# A nanobody against a DUF1684 protein, mutation by mutation

An aspartate stood out from a helix of the target, offering its negative charge to a binding site otherwise rich in tyrosines and lysines. The target was a DUF1684 domain-containing protein from Sphingobacteriaceae, and the binder was a nanobody. All structures and binding outcomes here came from computation, and none was measured.

Target sequence: MKIFTFLLLLISMNSFAQSYAEQIAKHREAYMQDFIKDERAPLKKSDLQNLHFYDADSTYKIFATIALLKNEKVFKMPAFNGSSSDYYRYAHVNFVLDEKKIQMTLYRSVALSNNPLYKDHLFLPFTDETNNKETYGGGRYIDLDAKEIVDNHIEIDFNKAYNPYCAFSEGYRCPVPPEENDLQLAIKAGEKLYTGKKKHQK

Starting nanobody: EVQLVESGGGLVQAGGSLRLFCAASGFTVSDYLVAWLRQAPGKRREWVALINRAGSTRYADSVKDRFTISRDNAKNTVSLQMNSLKPEDTAIYFCARLKPQLNLLWGQGTQVTVSS

Structure prediction before any mutation:
Amino acid sequence: MKIFTFLLLLISMNSFAQSYAEQIAKHREAYMQDFIKDERAPLKKSDLQNLHFYDADSTYKIFATIALLKNEKVFKMPAFNGSSSDYYRYAHVNFVLDEKKIQMTLYRSVALSNNPLYKDHLFLPFTDETNNKETYGGGRYIDLDAKEIVDNHIEIDFNKAYNPYCAFSEGYRCPVPPEENDLQLAIKAGEKLYTGKKKHQK
Amino acid sequence: EVQLVESGGGLVQAGGSLRLFCAASGFTVSDYLVAWLRQAPGKRREWVALINRAGSTRYADSVKDRFTISRDNAKNTVSLQMNSLKPEDTAIYFCARLKPQLNLLWGQGTQVTVSS
């Protein structure tokens, strides 16, 4: 009876751990399939073998405090191709990772704010110490939704950080992560450097 | 493998009801914003209703209080209950998912025809 109870607990714990890792694996498979399904995407099926990710690590799923900003003015967020787009700072998020206090800024696109499908979209571009080593040198992105804010908190899962399309091809407009979102630590989670040949604009 | 498939369209008389279904495969539907859009002949595609990752919903003014979007995480589906249908609701209805680069993944659509 005691051995049977211990076995049930082990089965339950294993199922929970597999659920998170399986959830991240499903997210990544959907991400990779989107290159095939979206005619505007830069990669083909044969390129997908060159996409890489850190192992799923739940320590990079962050429960952050969030403080909304007031009276923020619109600014031009530059893109790597020399263009720019109108954004404003929406909120600061604060958390502790590897015993370091970290603040990041969430942004809203003015253009997307006027589109009912993207009214609540929040943009989290960032750089960290992995860039130009294990990850893309131009930084990575996370997408969030303002309705995910609950009791002054929001979940930020760096395991879902992804490369801008500029990591794969010329000809895309990719916002440059602002200096205030340059993190002084290595975020060893999410998408790694693409190892295939970069596509050219035609 | 990643796709959305709409169903439940058909012919209905004005004042009637229909329920549309959007079946998602290759991804977990609750991880994304999912929307219903529609396109009437000769008109631009317009959004109708959406449900976000947190389960919050929004509706276009033209369908508010008549349409209800819901999500069934166990079946990995999103549905649209359409009540008090009007001839102006005649359209092809599409299910769409927000992609990481803010692009939409579309289904093939299902026809809804409302006769007077």

Numbering runs sequentially along each chain and follows no antibody scheme. That aspartate, the target's Asp34, formed a salt bridge with Arg97 in CDR3, the nanobody's third binding loop. CDR2 reached the target's Asp120 and Glu148, while the framework residue Trp47 lay against the target's Pro116 and Leu117. Each step mutated the working design, meaning the best nanobody so far, and was compared with it.

## Step 1: p.Ser56Val, p.Lys99Met and p.Gln101Asn

In summary, p.Ser56Val, p.Lys99Met and p.Gln101Asn moved predicted binding upward. In CDR2, Val56 lay against the target's Lys147, as serine had. In CDR3, Lys99 had only grazed the target's Asp34, whereas Met99 packed against both Asp34 and Asp38. Asn101 met the target's Tyr165, where glutamine had met Tyr162. Nearby, binder Pro100 gained the target's Tyr31, although binder Asn52 lost its hold on Asp145.

Closer CDR3 packing may have outweighed that loss, but no single mutation could be credited. All three entered the working design.

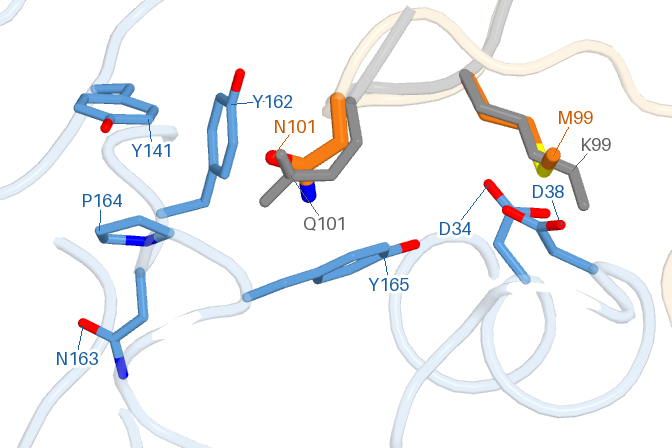
The p.Gln101Asn and p.Lys99Met sites near target Asp34, Asp38, Tyr162 and Tyr165, with old side chains gray, new ones orange and target residues blue. The close-ups each come from a single predicted structure, whose polar contacts are dashed; the text follows the consensus of the predictions, so the two can differ.

## Step 2: p.Tyr32Arg and p.Leu105Met

Given p.Tyr32Arg and p.Leu105Met, the nanobody was expected to bind far worse. Tyr32 in CDR1 had brushed the target's His27 and Ala30, and Leu105 in CDR3 had packed against its Lys37. The variant could not be placed reliably on the target, leaving no new contacts to interpret. Both mutations were dropped.

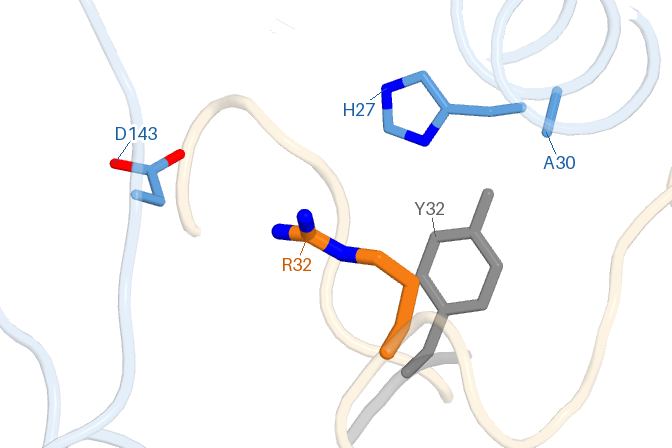
The p.Tyr32Arg site with target His27, Ala30 and Asp143.

## Step 3: p.Tyr32Thr

The thing to know about p.Tyr32Thr was that it greatly weakened the predicted interaction. Removing the ring left no dependable pose, although tyrosine had made only glancing contact with the target's His27 and Ala30. The ring perhaps supported the nanobody's own loops, a job too large for threonine. Tyr32 stayed.

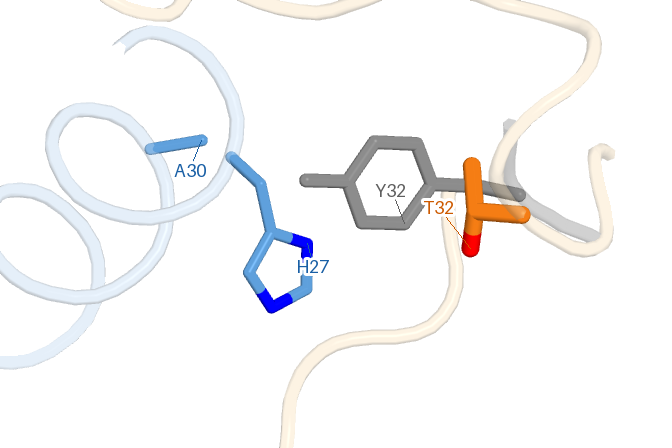
The p.Tyr32Thr site with target His27 and Ala30.

## Step 4: p.Met99Lys

Upon p.Met99Lys, the modelled complex formed far less readily. Restoring this CDR3 lysine removed methionine's packing against the target's Asp34 and Asp38, and the residue instead made a backbone hydrogen bond to the target's Tyr118. Lysine might seem the natural partner for aspartates, but exposed charges are already well solvated, and uncharged methionine apparently fitted better. Met99 was retained.

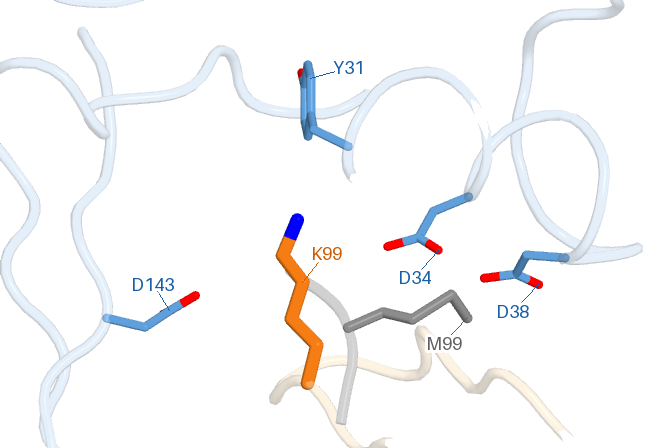
The p.Met99Lys site with target Tyr31, Asp34, Asp38 and Asp143.

## Step 5: p.Val34Met

Computationally, the nanobody carrying p.Val34Met bound very unfavorably compared with the working design. Neither side chain at this CDR1 position made steady contact with the target. Yet binder Pro100 lost its packing against the target's Tyr162, and binder Asn103 its packing against Asp38. The longer methionine may have disturbed CDR3 from within the nanobody, and it was discarded.

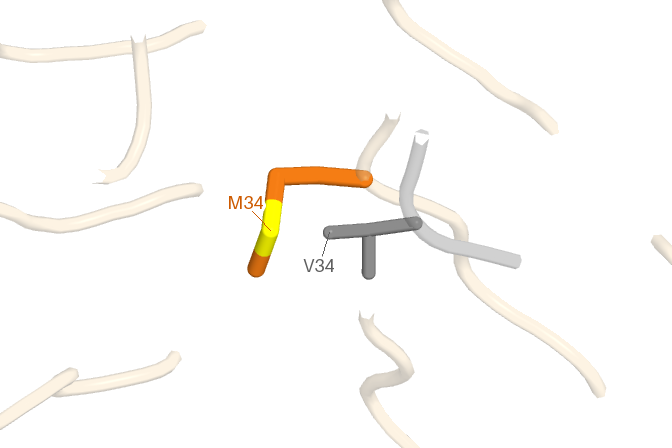
The p.Val34Met site, with no target residue near enough to be drawn.

## Step 6: p.Leu102Gln

Against the working design, p.Leu102Gln was predicted to leave binding about unchanged. Leu102 in CDR3 had nestled among the target's Leu112, Tyr118 and His121, with a backbone hydrogen bond to Tyr118. Polar glutamine kept only Leu112, and binder Met99 slipped off the target's Asp38. The contacts did not explain why these losses cost so little. With nothing gained, leucine remained.

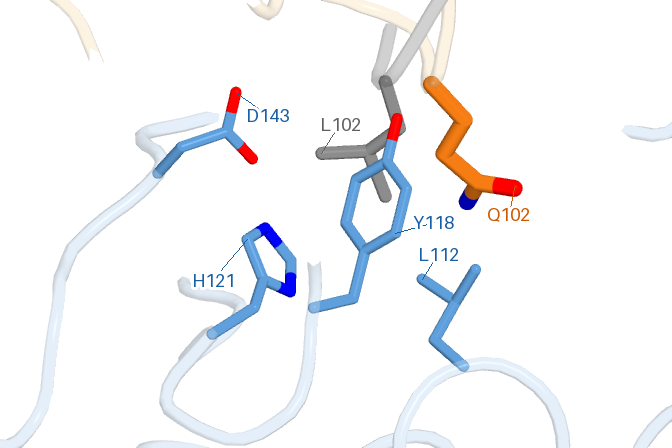
The p.Leu102Gln site with target Leu112, Tyr118 and His121.

## Step 7: p.Phe27Ile and p.Leu104Met

For p.Phe27Ile and p.Leu104Met, the direction of predicted binding was steeply downward. Phe27 in CDR1 had skimmed the target's Lys26 and Ala30, while Leu104 in CDR3 had rested on its Leu117. Both replacements were hydrophobic, yet no trustworthy pose emerged. Shape may have mattered at either position, and neither mutation was kept.

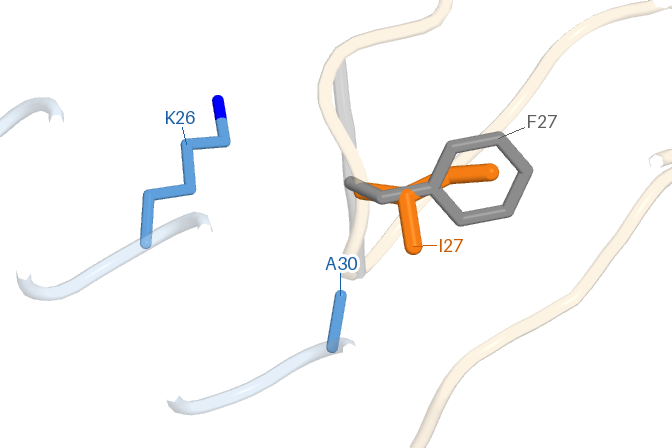
The p.Phe27Ile site with target Lys26 and Ala30.

## Step 8: p.Tyr32Val, p.Arg97Lys and p.Met99Lys

If given p.Tyr32Val, p.Arg97Lys and p.Met99Lys, the nanobody would, by prediction, bind much worse. Val32 lost tyrosine's light contact with the target. Lys97 preserved the salt bridge to the target's Asp34, and Lys99 kept methionine's packing while adding a bridge to Asp38. Elsewhere, binder Glu1 paired with the target's Lys37 and binder Asn52 bonded to Asp145, but binder Arg58 lost its bond to Pro116 and approached the like-charged Lys147.

Extra salt bridges evidently did not guarantee a better design. Since p.Met99Lys had already been costly alone, the effect of Lys97 remained unclear. The set was rejected.

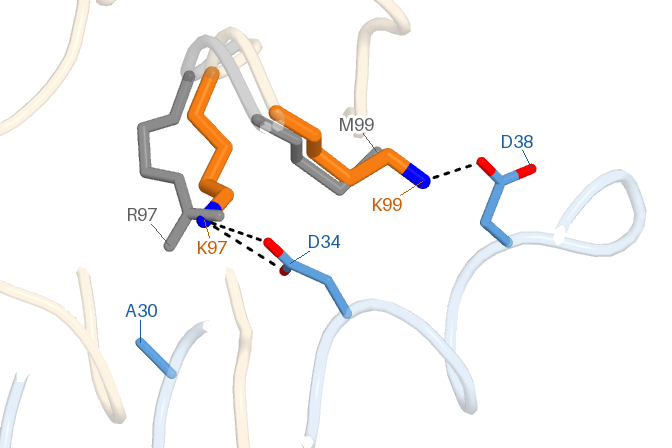
The p.Met99Lys and p.Arg97Lys sites with target Ala30, Asp34 and Asp38.

## Step 9: p.Arg58Asp, p.Pro100Gly and p.Leu105Arg

What mattered about p.Arg58Asp, p.Pro100Gly and p.Leu105Arg was that they weakened the modelled interaction. Arg58 in CDR2 had bonded to the backbone of the target's Pro116, paired with Asp120 and packed against Lys119 despite their shared charge. Asp58 traded all this for a salt bridge to Lys119.

In CDR3, Gly100 lacked proline's packing against the target's Tyr31 and Tyr162. Arg105 reached the target's Asp34 but put positive charge against Lys37. The new charge pairs apparently did not repay the combined losses, and none of these mutations advanced.

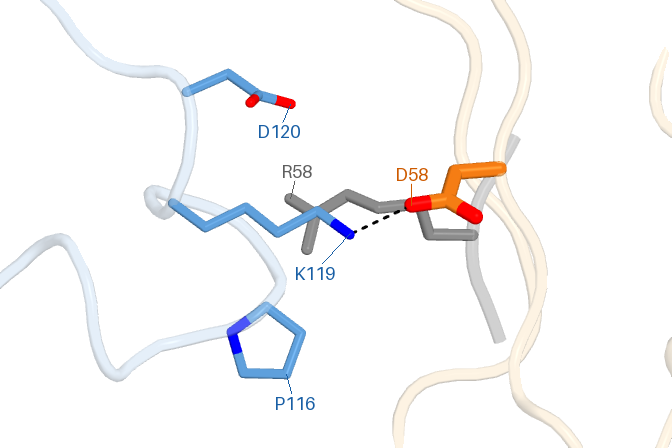
The p.Arg58Asp site with target Pro116, Lys119 and Asp120.

## Step 10: p.Leu33Tyr, p.Leu50Tyr and p.Asn52Leu

With p.Leu33Tyr, p.Leu50Tyr and p.Asn52Leu, complex formation was predicted to be much less favorable. Leu50 in CDR2 had packed against the target's Leu117, while Leu33 in CDR1 and Asn52 in CDR2 had sat loosely near its Asp145. The variant had no reliable pose. The added rings may have crowded this patch, though that was conjecture. The working design stood.

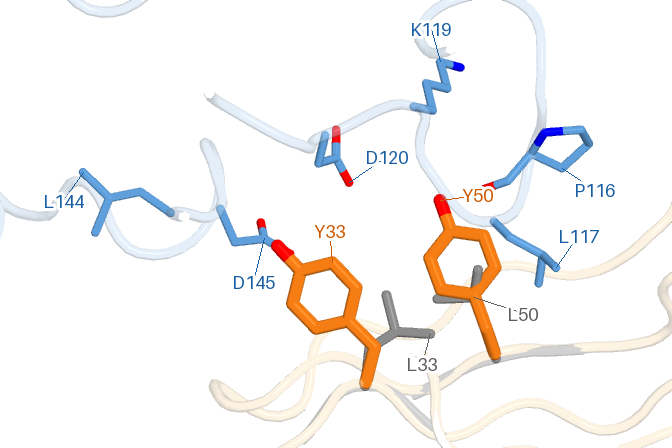
The p.Leu50Tyr and p.Leu33Tyr sites, overlaid on the earlier design's pose, with target Pro116, Leu117 and Asp145.

## Step 11: p.Tyr32Arg, p.Asn103Asp and p.Leu104Met

In the computation, p.Tyr32Arg, p.Asn103Asp and p.Leu104Met made binding far less favorable, and the pose became uncertain. Asn103 in CDR3 had hydrogen-bonded to the target's Asp38 and Arg40, so an aspartate there would face both repulsion and attraction. The variant also gave up the nanobody's Tyr32 ring and altered its contact residue for the target's Leu117. The cause could not be isolated, and all three were dropped.

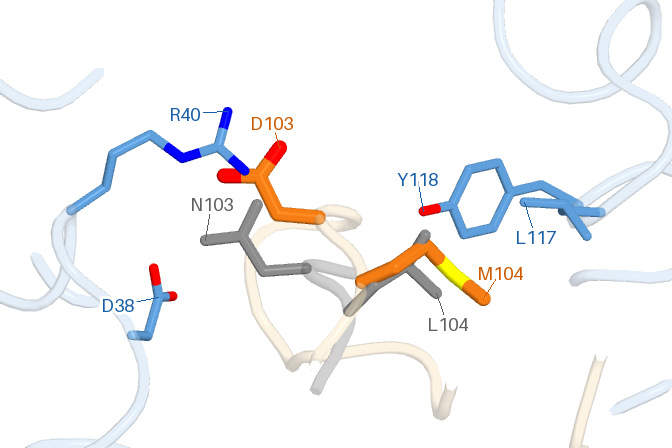
The p.Asn103Asp and p.Leu104Met sites, overlaid on the earlier design's pose, with target Asp38, Arg40, Leu117 and Tyr118.

## Step 12: p.Arg97His

Relative to the working design, p.Arg97His was predicted to give a far poorer binder. Arg97 in CDR3 had supplied the salt bridge to the target's Asp34, and with histidine no convincing pose remained. Histidine is shorter and mostly uncharged at neutral pH, so it probably could not sustain that pairing. Arginine stayed.

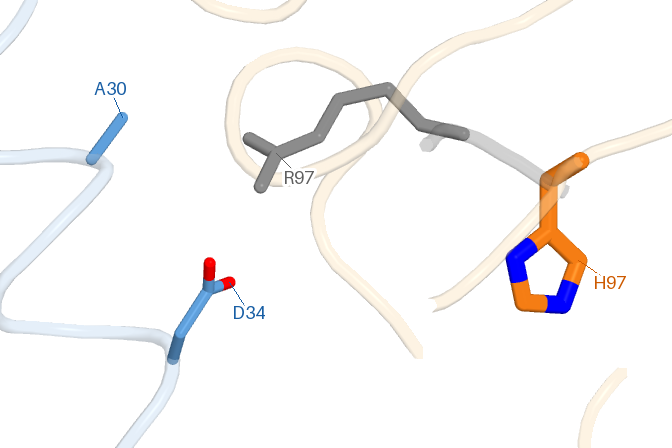
The p.Arg97His site with target Ala30 and Asp34.

## Step 13: p.Tyr32Leu and p.Asn103Glu

In short, p.Tyr32Leu and p.Asn103Glu sent predicted binding sharply downward, with no dependable placement. Glutamate in place of Asn103 might have been repelled by the target's Asp38, despite the neighboring Arg40. However, every variant lacking the nanobody's Tyr32 had fared badly, so the acid could not be blamed separately. Neither mutation was adopted.

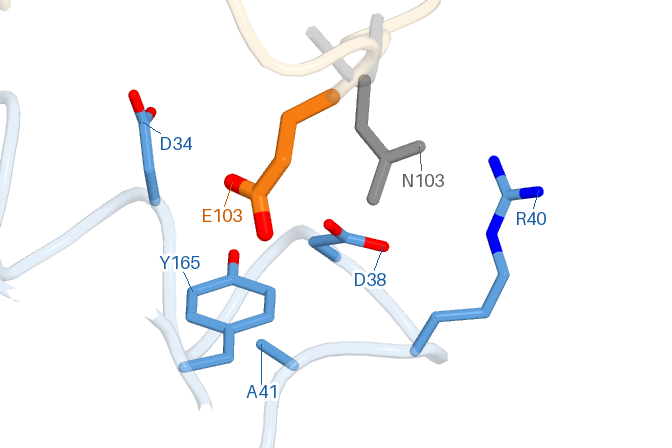
The p.Asn103Glu site, overlaid on the earlier design's pose, with target Asp34, Asp38 and Arg40.

## Step 14: p.Phe27Arg, p.Thr28Asn and p.Asn52Ala

Once given p.Phe27Arg, p.Thr28Asn and p.Asn52Ala, the nanobody was expected to bind far more weakly. Thr28 in CDR1 had hydrogen-bonded to the target's Lys26, with binder Phe27 close by, while Asn52 had only grazed the target's Asp145 and Lys147. The new pose was unreliable. As in step 7, losing the phenylalanine may have unsettled CDR1, but it was never changed alone. The set was discarded.

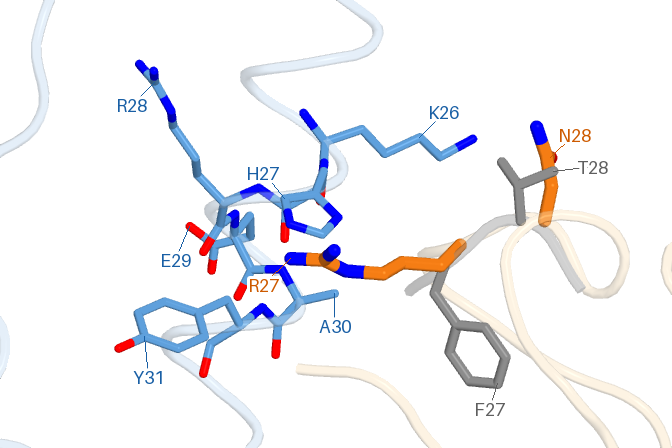
The p.Phe27Arg and p.Thr28Asn sites, overlaid on the earlier design's pose, with target Lys26, His27 and Ala30.

## Step 15: p.Pro100Ser

The point about p.Pro100Ser was that it strengthened the predicted interaction. Serine kept proline's packing against the target's Tyr31 and Tyr162, which glycine had not, and binder Asn52 regained its hydrogen bond to the target's Asp145. Serine may have relaxed the CDR3 backbone while still offering the tyrosines a side chain. Ser100 joined the working design.

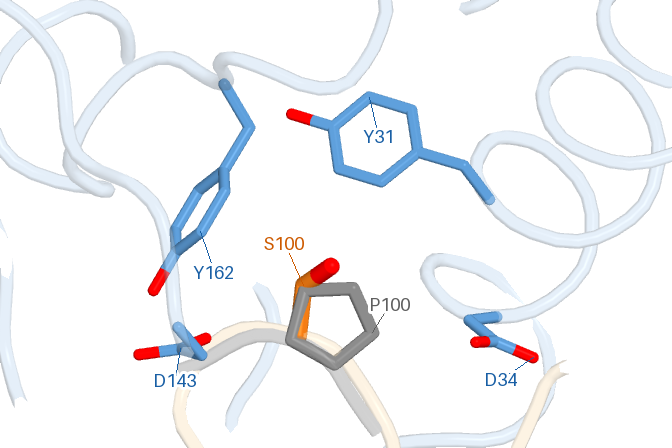
The p.Pro100Ser site with target Tyr31, Asp34, Asp143 and Tyr162.

## Step 16: p.Leu50Pro and p.Arg58Asn

Upon p.Leu50Pro and p.Arg58Asn, both in CDR2, the computed complex formed less readily. Pro50 still met the target's Leu117, but Asn58 merely brushed Lys119, losing arginine's bonds to Pro116 and Asp120. Binder Val2 and Ser100 gained backbone hydrogen bonds, while binder Leu102 lost packing against the target's Tyr118. As in step 9, a shorter residue at position 58 seemed to lack the reach, although proline may also have strained the backbone. Both were dropped.

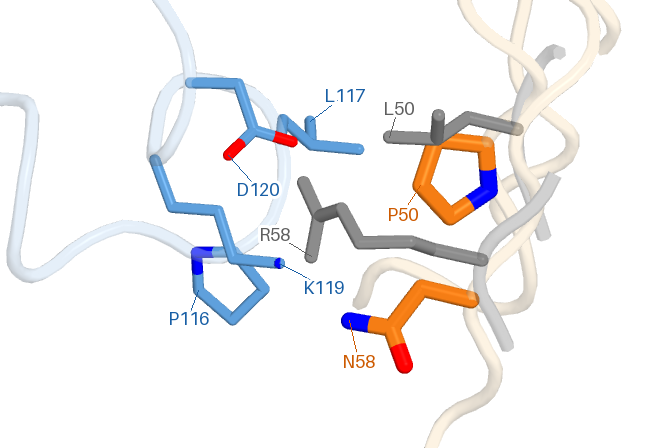
The p.Arg58Asn and p.Leu50Pro sites with target Pro116, Leu117, Lys119 and Asp120.

## Step 17: p.Gly26Ser and p.Asn103Gly

Computationally, the nanobody carrying p.Gly26Ser and p.Asn103Gly bound favorably compared with the working design. Ser26 in CDR1, like glycine before it, hardly touched the target. Gly103 in CDR3 surrendered asparagine's hydrogen bonds and packing with the target's Asp38 and Arg40. Elsewhere, binder Val2 gained a backbone hydrogen bond to the target's Gln33, and binder Arg53 packed against Glu148 while nearing the like-charged Lys160. Binder Leu50 left the target's Leu117.

These contacts did not clearly explain the gain, though glycine may have let CDR3 settle more comfortably. Both mutations were carried forward.

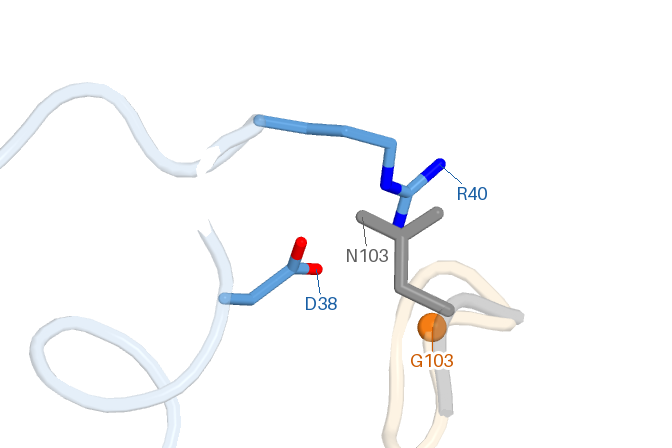
The p.Asn103Gly site with target Asp38 and Arg40.

## Step 18: p.Arg97Tyr

Against the working design, p.Arg97Tyr was predicted to leave the nanobody a much poorer binder. Neutral tyrosine could not replace arginine's salt bridge to the target's Asp34, and no credible pose was found. Together with histidine's result, this suggested that the position needed a long, positive side chain. Arg97 was retained.

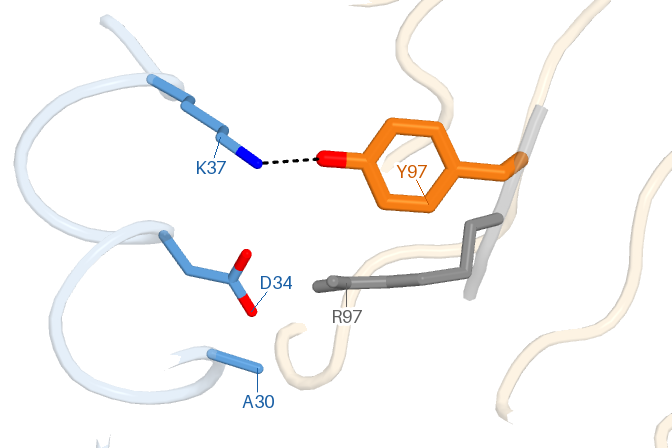
The p.Arg97Tyr site with target Ala30, Asp34 and Lys37.

## The resulting design

The best design came from step 17 and carried p.Gly26Ser, p.Ser56Val, p.Lys99Met, p.Pro100Ser, p.Gln101Asn and p.Asn103Gly. It was predicted to bind far better than the starting nanobody, and its interface was modelled with confidence.

Final nanobody: EVQLVESGGGLVQAGGSLRLFCAASSFTVSDYLVAWLRQAPGKRREWVALINRAGVTRYADSVKDRFTISRDNAKNTVSLQMNSLKPEDTAIYFCARLMSNLGLLWGQGTQVTVSS

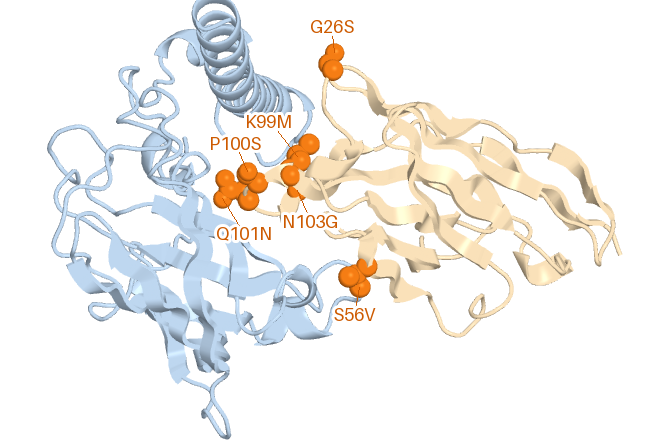
The whole final complex, with the target pale blue, the nanobody pale orange and side chains that differ from the start as orange spheres.

## What this target wanted from a binder

The predictions favored a CDR3 that met the target's Asp34 with Arg97 and laid uncharged Met99 along Asp34, Lys37 and Asp38. They preferred a small serine at binder position 100, against the target's Tyr31 and Tyr162, with Asn101 beside Tyr162 and Tyr165. Binder Leu98 and Leu102 covered the target's Tyr118, although position 102 tolerated glutamine. Position 103 did not need a hydrogen-bonding side chain.

Outside CDR3, the favored design kept long, positive Arg58 and Arg53 for the target's Asp120 and Glu148, and hydrophobic Trp47 over its Pro116 and Leu117. Support for Arg58 came only from combined mutations, and Arg53 and Trp47 were never varied.

The predictions argued against histidine or tyrosine at binder position 97, lysine at 99, and adding salt bridges at the expense of existing contacts. They also favored preserving the nanobody's Tyr32 and Val34, and less certainly Phe27, which touched the target little or not at all but may have held the binding loops in shape.